Antibody Fv design against coenzyme PQQ synthesis protein D

The target is coenzyme PQQ synthesis protein D from Ktedonobacterales, possibly a single domain of it: MKEEQNILTDTSFPRLALKARVQIDKVTGQPILLYPEGVLLLNETGAAIVRLCDGSRSLLQIVEELSLQYRQSPAQIQPEIARYLVLLYRHSLLEIESSEFPSFH

The starting Fv, numbered sequentially along each chain, is: VH: EVQLVQSGAEVKKPGASVKVSCKASGYTFMKYSISWVRQAPGQRLEWMGYIDPSSGETKYNEKFTGRVTITRDTSASTAYMELSSLRSEDTAVYYCARGIDSFALDNTHTFDYWGQGTLVTVSS VL: DIQMTQSPSSLSASVGDRVTITCRASQDIYLQPNWYQQKPGKAPKLLLYYADELASGVPSRFSGSGSGTDYTLTISSLQPEDFATYFCQQVFNTYSTFGGGTKVEIK

All the structures and outcomes here come from computational predictions of the interface, and none is measured.

Round 1. We begin with light-chain V91I, in CDR-L3, where the valine has no steady contact with the target. Predicted affinity is much lower, and the model can no longer place the antibody reliably. One extra methylene might crowd the neighboring loops, but the contacts do not explain the loss. The starting design remains our template, the best design so far.

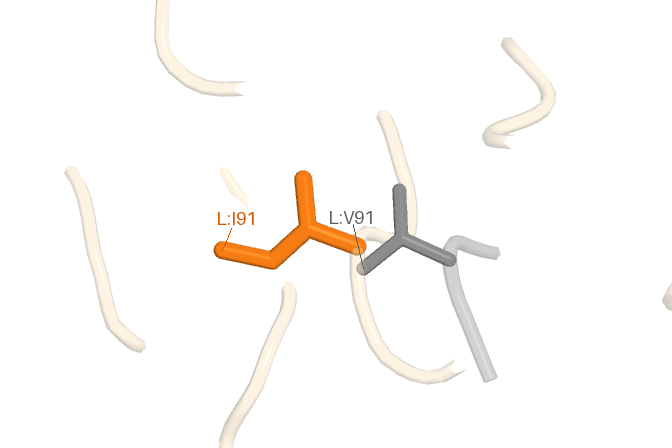
Light-chain V91I has no target residue near enough to draw; close-ups show the old side chain in gray, the new one in orange and target residues in blue. Here and below, any dashes link polar atoms that lie close in one sampled model; a bond that most other predictions lack is treated as absent in the text.

Round 2. Next is light-chain Y30Q, in CDR-L1. The tyrosine lies against G38, in a strand of the target. This replacement gives far lower predicted affinity, with no dependable binding arrangement. Glycine leaves the backbone exposed, and a flat ring probably covers that surface better than a flexible, polar glutamine. We keep the tyrosine.

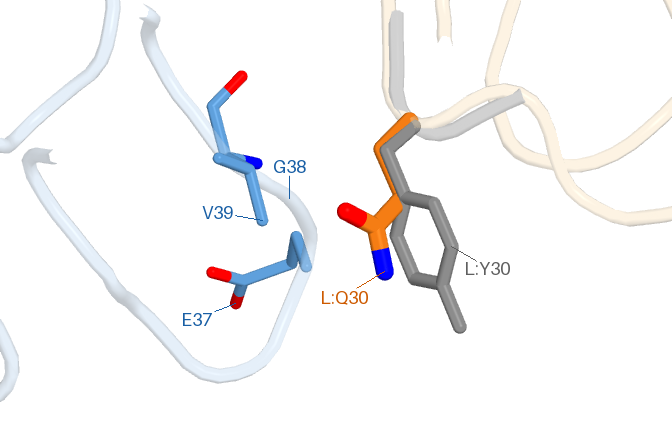
Light-chain Y30Q, overlaid on the template's pose, beside target E37, G38 and V39.

Round 3. We move to CDR-H3 for heavy-chain F103K. The phenylalanine nestles among target helix residues T45, I49, I77, E80 and I81, while its backbone hydrogen-bonds to target N43. Predicted affinity is much lower, and the docking becomes uncertain. Despite the nearby glutamate, this pocket is largely hydrophobic, so lysine likely gives up the ring's fit and pays to bury a charge. The template stands.

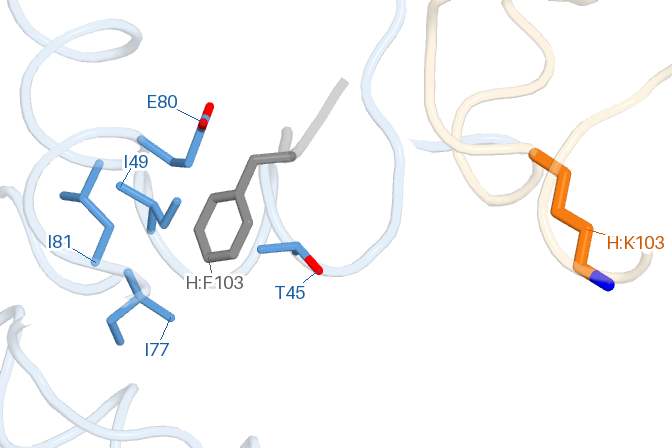
Heavy-chain F103K, superimposed on the template's pose, with target T45, I49, I77, E80 and I81.

Round 4. In the same loop comes heavy-chain D106N. The aspartate hydrogen-bonds to target Q30, touches Q30 and L41, and pairs its backbone with that of L41. With asparagine, predicted affinity is far lower, and no trustworthy complex emerges. The shape is nearly the same but the charge is gone, so this template may depend on the carboxylate's bond to Q30. The aspartate stays.

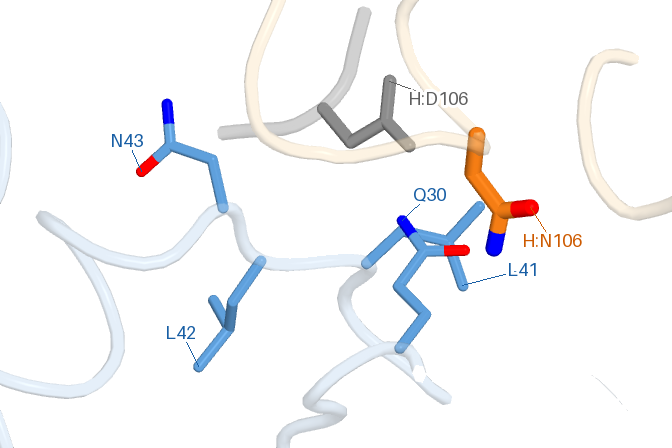
Heavy-chain D106N, set onto the template's pose, near target Q30, L41, L42 and N43.

Round 5. Now take light-chain Y50I, in CDR-L2, where the ring rests on target L40 and L87. Predicted affinity is higher. The isoleucine only grazes those leucines, but light-chain L31 now reaches target L40 and L41, while light-chain Q32 loses its hydrogen bond to the target's V39 backbone. A smaller hydrophobic side chain may let CDR-L1 settle differently against the strand. This design becomes the template.

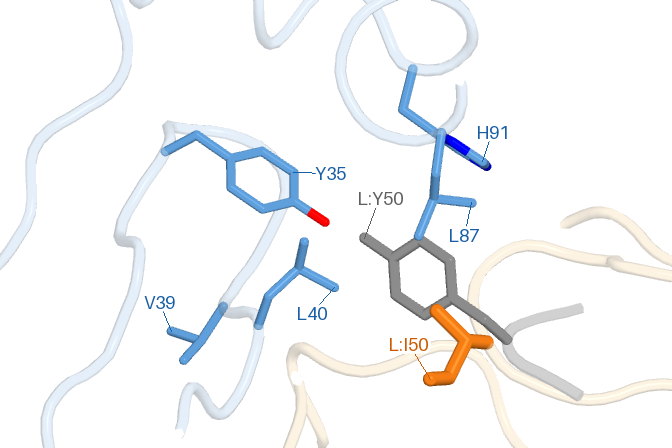
Light-chain Y50I among target Y35, V39, L40, L87 and H91.

Round 6. Three positions along is light-chain E53R. The glutamate touches target L87 and forms a salt bridge with target R90. Reversing the charge leaves predicted affinity much lower and the antibody without a convincing position. The likely reason is that an attractive pair turns into two arginines that repel each other. We retain the glutamate.

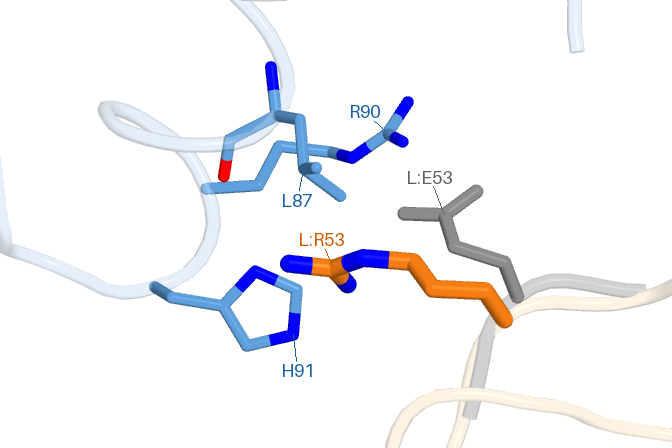
Light-chain E53R, overlaid on the template's pose, with target L87, R90 and H91.

Round 7. Here two CDR-H3 replacements come together, heavy-chain D106N and D112E. D106 hydrogen-bonds to target Q30 and holds L41 through backbone pairing and close contact; D112 makes no lasting contact. Together they give higher predicted affinity.

N106 gives up the Q30 bond, keeps its hold on L41 and adds target L42, while E112 stays clear of the target. Light-chain Y30 loses a contact with target V39, and light-chain L31 loses one with L40. Compare this with round 4: D106N now has both light-chain I50 and heavy-chain E112 for company, and either might account for the difference. We cannot credit one replacement alone, and both enter the template.

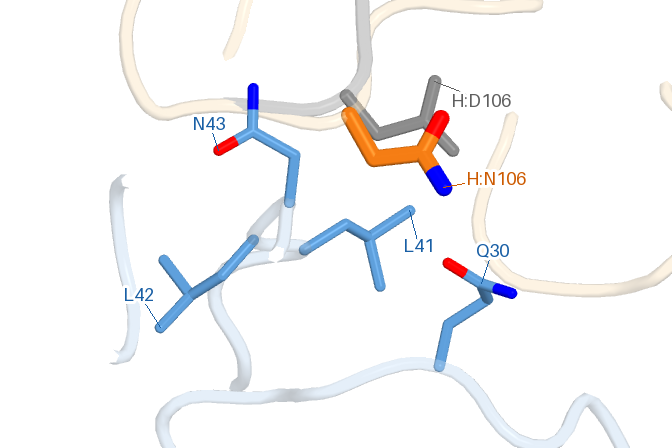
Heavy-chain D106N beside target Q30, L41, L42 and N43.

Round 8. Light-chain I50Y puts back the starting residue, at a position where isoleucine now sits against target L40. Predicted affinity comes out far lower. The pose shifts: the tyrosine leans on target L87 instead, light-chain L31 meets target H91, and heavy-chain N106 loses target L42. The bulkier ring seems to push the antibody into a less favorable seat, consistent with round 5. Isoleucine is carried forward.

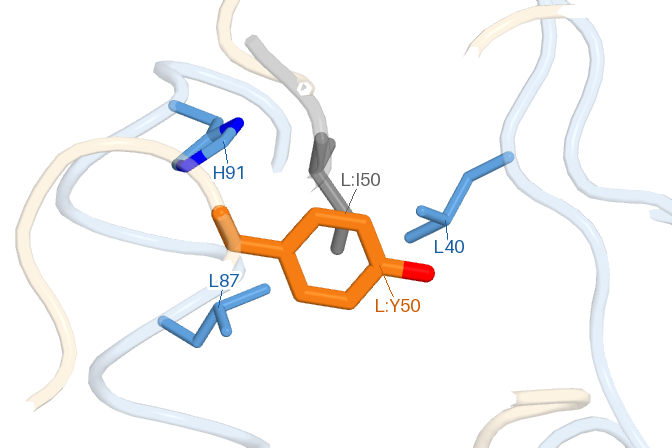
Light-chain I50Y with target L40, L87 and H91.

Round 9. We return to the ring that sits among target T45, I49, I77, E80 and I81, with heavy-chain F103N. The result is much lower predicted affinity, and the model finds no placement it can trust. Asparagine is neutral, so buried charge cannot be the whole story at this position. Like lysine, it probably fails to supply the broad nonpolar surface that suits the pocket. The template is unchanged.

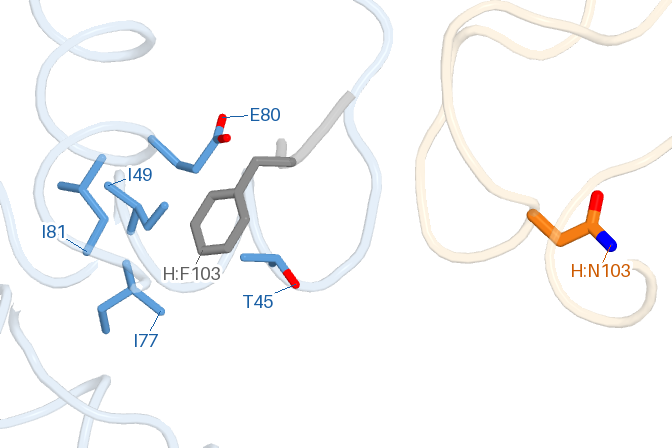
Heavy-chain F103N, superimposed on the template's pose, amid target T45, I49, I77, E80 and I81.

Round 10. Consider heavy-chain N106I. The asparagine pairs its backbone with target L41 and touches both L41 and L42. Predicted affinity is far lower, with the complex left unresolved. Leucine neighbors might seem to invite a hydrophobic residue, but isoleucine branches right beside the backbone and may disturb the pairing. Aspartate and asparagine, which have each served here, are polar and lack that branch. We keep N106.

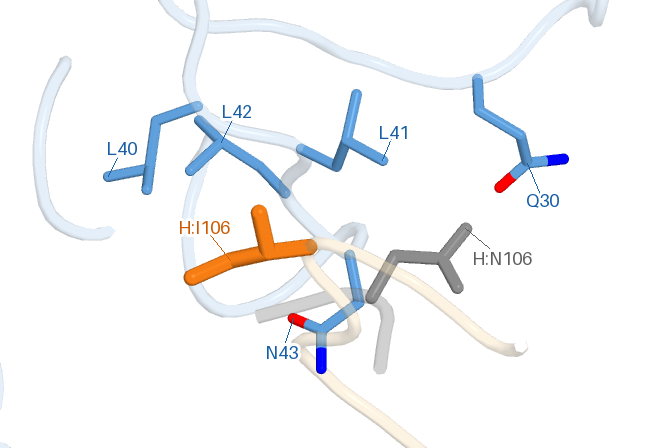
Heavy-chain N106I, set onto the template's pose, near target Q30, L40, L41, L42 and N43.

Round 11. This round combines light-chain I50S and V91E. I50 contacts target L40, and V91 just brushes target L41. For the pair, predicted affinity is much lower, and no reliable binding mode appears. Serine removes nonpolar surface, while glutamate brings a charge close to a leucine. Either could be responsible, and neither is adopted.

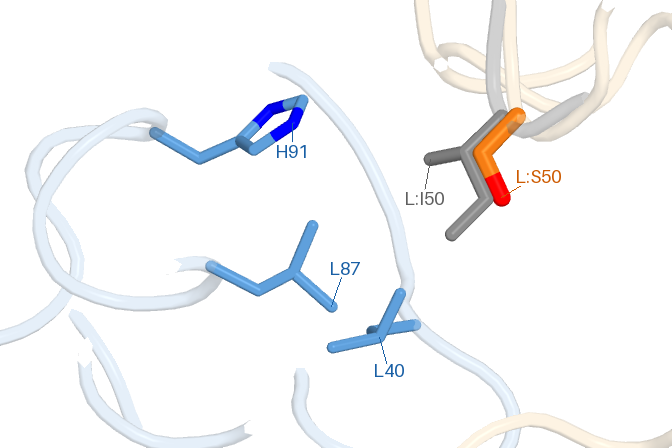
Light-chain I50S, overlaid on the template's pose, with target L40, L87 and H91.

Round 12. Back in CDR-H3, we have heavy-chain L105V. The leucine spans target L40 and Y84, and its backbone hydrogen-bonds to target N43. Valine gives far lower predicted affinity, and the antibody's position is in doubt. It is still hydrophobic, but shorter and branched nearer the backbone, so it probably cannot bridge strand and helix as leucine does. L105 remains.

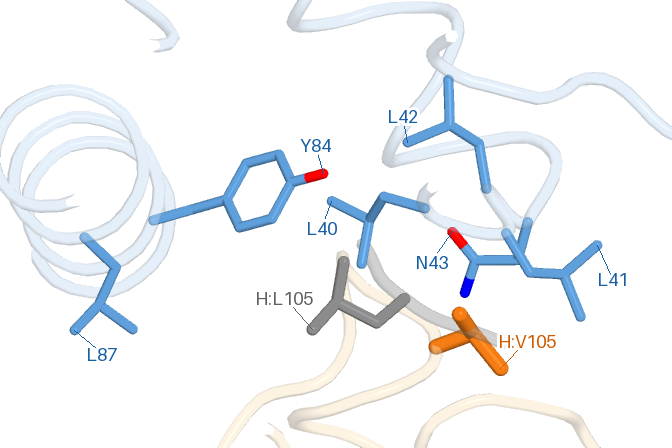
Heavy-chain L105V among target L40, L41, L42, N43, Y84 and L87.

Round 13. Heavy-chain F103H and N106D are tested together. F103 occupies the helical pocket and bonds to target N43 through its backbone, while N106 holds target L41 and L42. Predicted affinity is much lower.

H103 keeps the N43 bond, and it touches and hydrogen-bonds to target E80, but it loses T45, I49, I77 and I81. D106 regains the Q30 bond and keeps L41, but lets go of L42. New hydrogen bonds apparently fail to repay the lost packing. That fits the other replacements at 103, though we cannot divide the blame between these two. The template stays as it is.

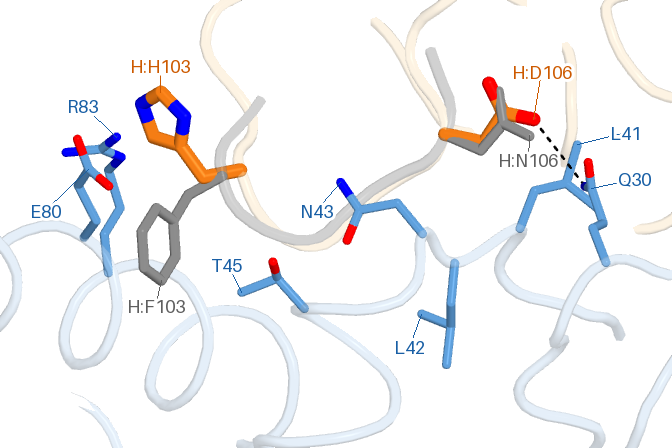
Heavy-chain F103H and N106D with target Q30, L41, L42, N43, T45, E80 and R83.

Round 14. Next comes heavy-chain S102T, at a serine that only skims target N43 in this template. With the added methyl group, predicted affinity is far lower. T102 makes a backbone hydrogen bond to N43, and light-chain D52 gains a bond to target H91, but heavy-chain L105 loses its own backbone bond to N43. The branched residue may nudge CDR-H3 out of its preferred shape. We stay with serine.

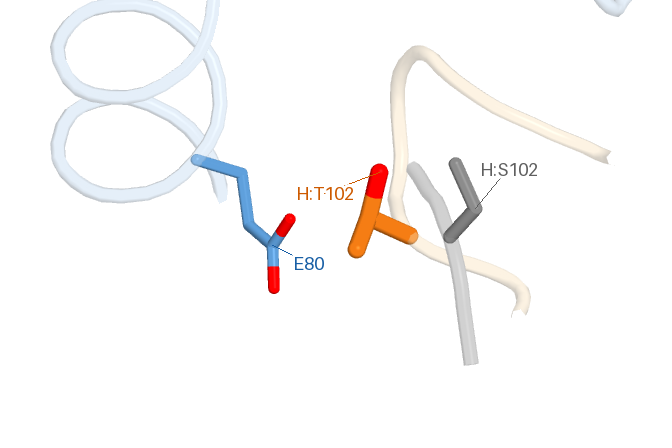
Heavy-chain S102T near target E80.

Round 15. We turn to CDR-L1 for light-chain I29N, where the isoleucine has no consistent contact with the target. This gives higher predicted affinity. The asparagine makes no steady contact either, but three other light-chain residues gain one: Y30 touches target V39, D52 hydrogen-bonds to target H91, and N93 hydrogen-bonds to target T28. The effect looks indirect, perhaps a resettling of the light-chain loops. The replacement joins the template.

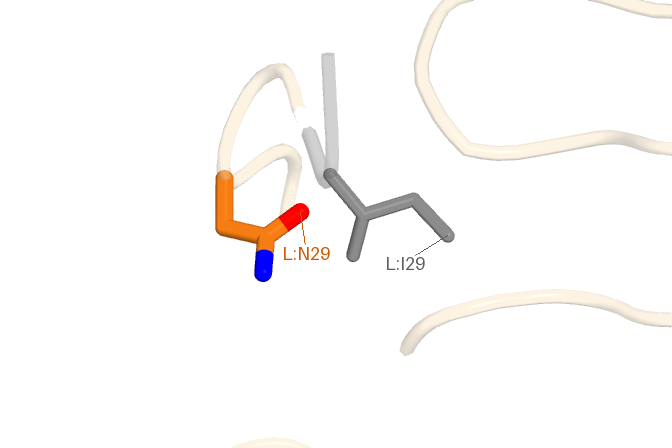
Light-chain I29N, with no target residue close enough to be shown.

The round 15 design is the best overall. It carries heavy-chain D106N and D112E with light-chain I29N and Y50I. Its interface is modelled with confidence, and its predicted affinity is much higher than at the start.

Its sequence is: VH: EVQLVQSGAEVKKPGASVKVSCKASGYTFMKYSISWVRQAPGQRLEWMGYIDPSSGETKYNEKFTGRVTITRDTSASTAYMELSSLRSEDTAVYYCARGIDSFALNNTHTFEYWGQGTLVTVSS VL: DIQMTQSPSSLSASVGDRVTITCRASQDNYLQPNWYQQKPGKAPKLLLYIADELASGVPSRFSGSGSGTDYTLTISSLQPEDFATYFCQQVFNTYSTFGGGTKVEIK

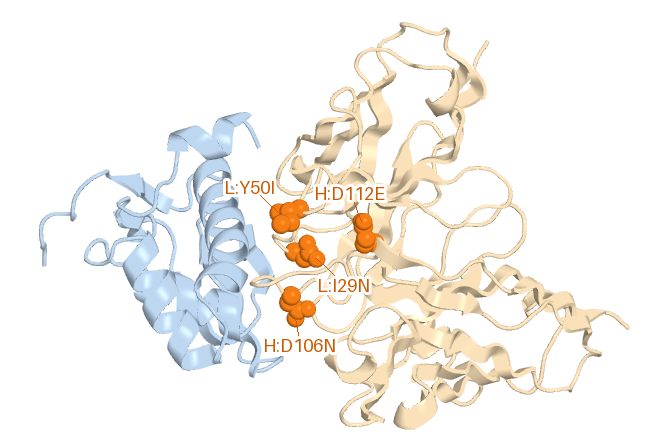
The final complex, with the target in pale blue, the antibody in pale orange and the side chains that differ from the start as orange spheres.

So what does this target want? The predictions favor a CDR-H3 whose backbone, from heavy-chain 103 to 106, hydrogen-bonds to target N43 and L41. They favor a large nonpolar ring at heavy-chain 103 for the pocket around target I49, I77 and I81, and a leucine at 105 to reach target L40 and Y84. Heavy-chain 102 does better as serine than threonine. Heavy-chain 106 suits a compact polar residue, with asparagine favored only in the company of heavy-chain E112 and light-chain I50.

On the light chain, the predictions favor an aromatic at 30 over target G38 and V39, a medium-sized hydrophobic residue at 50 against target L40, and an acid at 53 facing target R90. Asparagine is preferred to isoleucine at 29, and light-chain L31, D52 and N93 add contacts around the target's strands, H91 and T28.

They argue against polar or charged residues in the helical pocket, positive charge opposite target R90, a bulky ring at light-chain 50, and branching next to the backbone at heavy-chain 102, 105 or 106. Light-chain V91 is best left alone, since even a position with little target contact can change the predicted affinity greatly.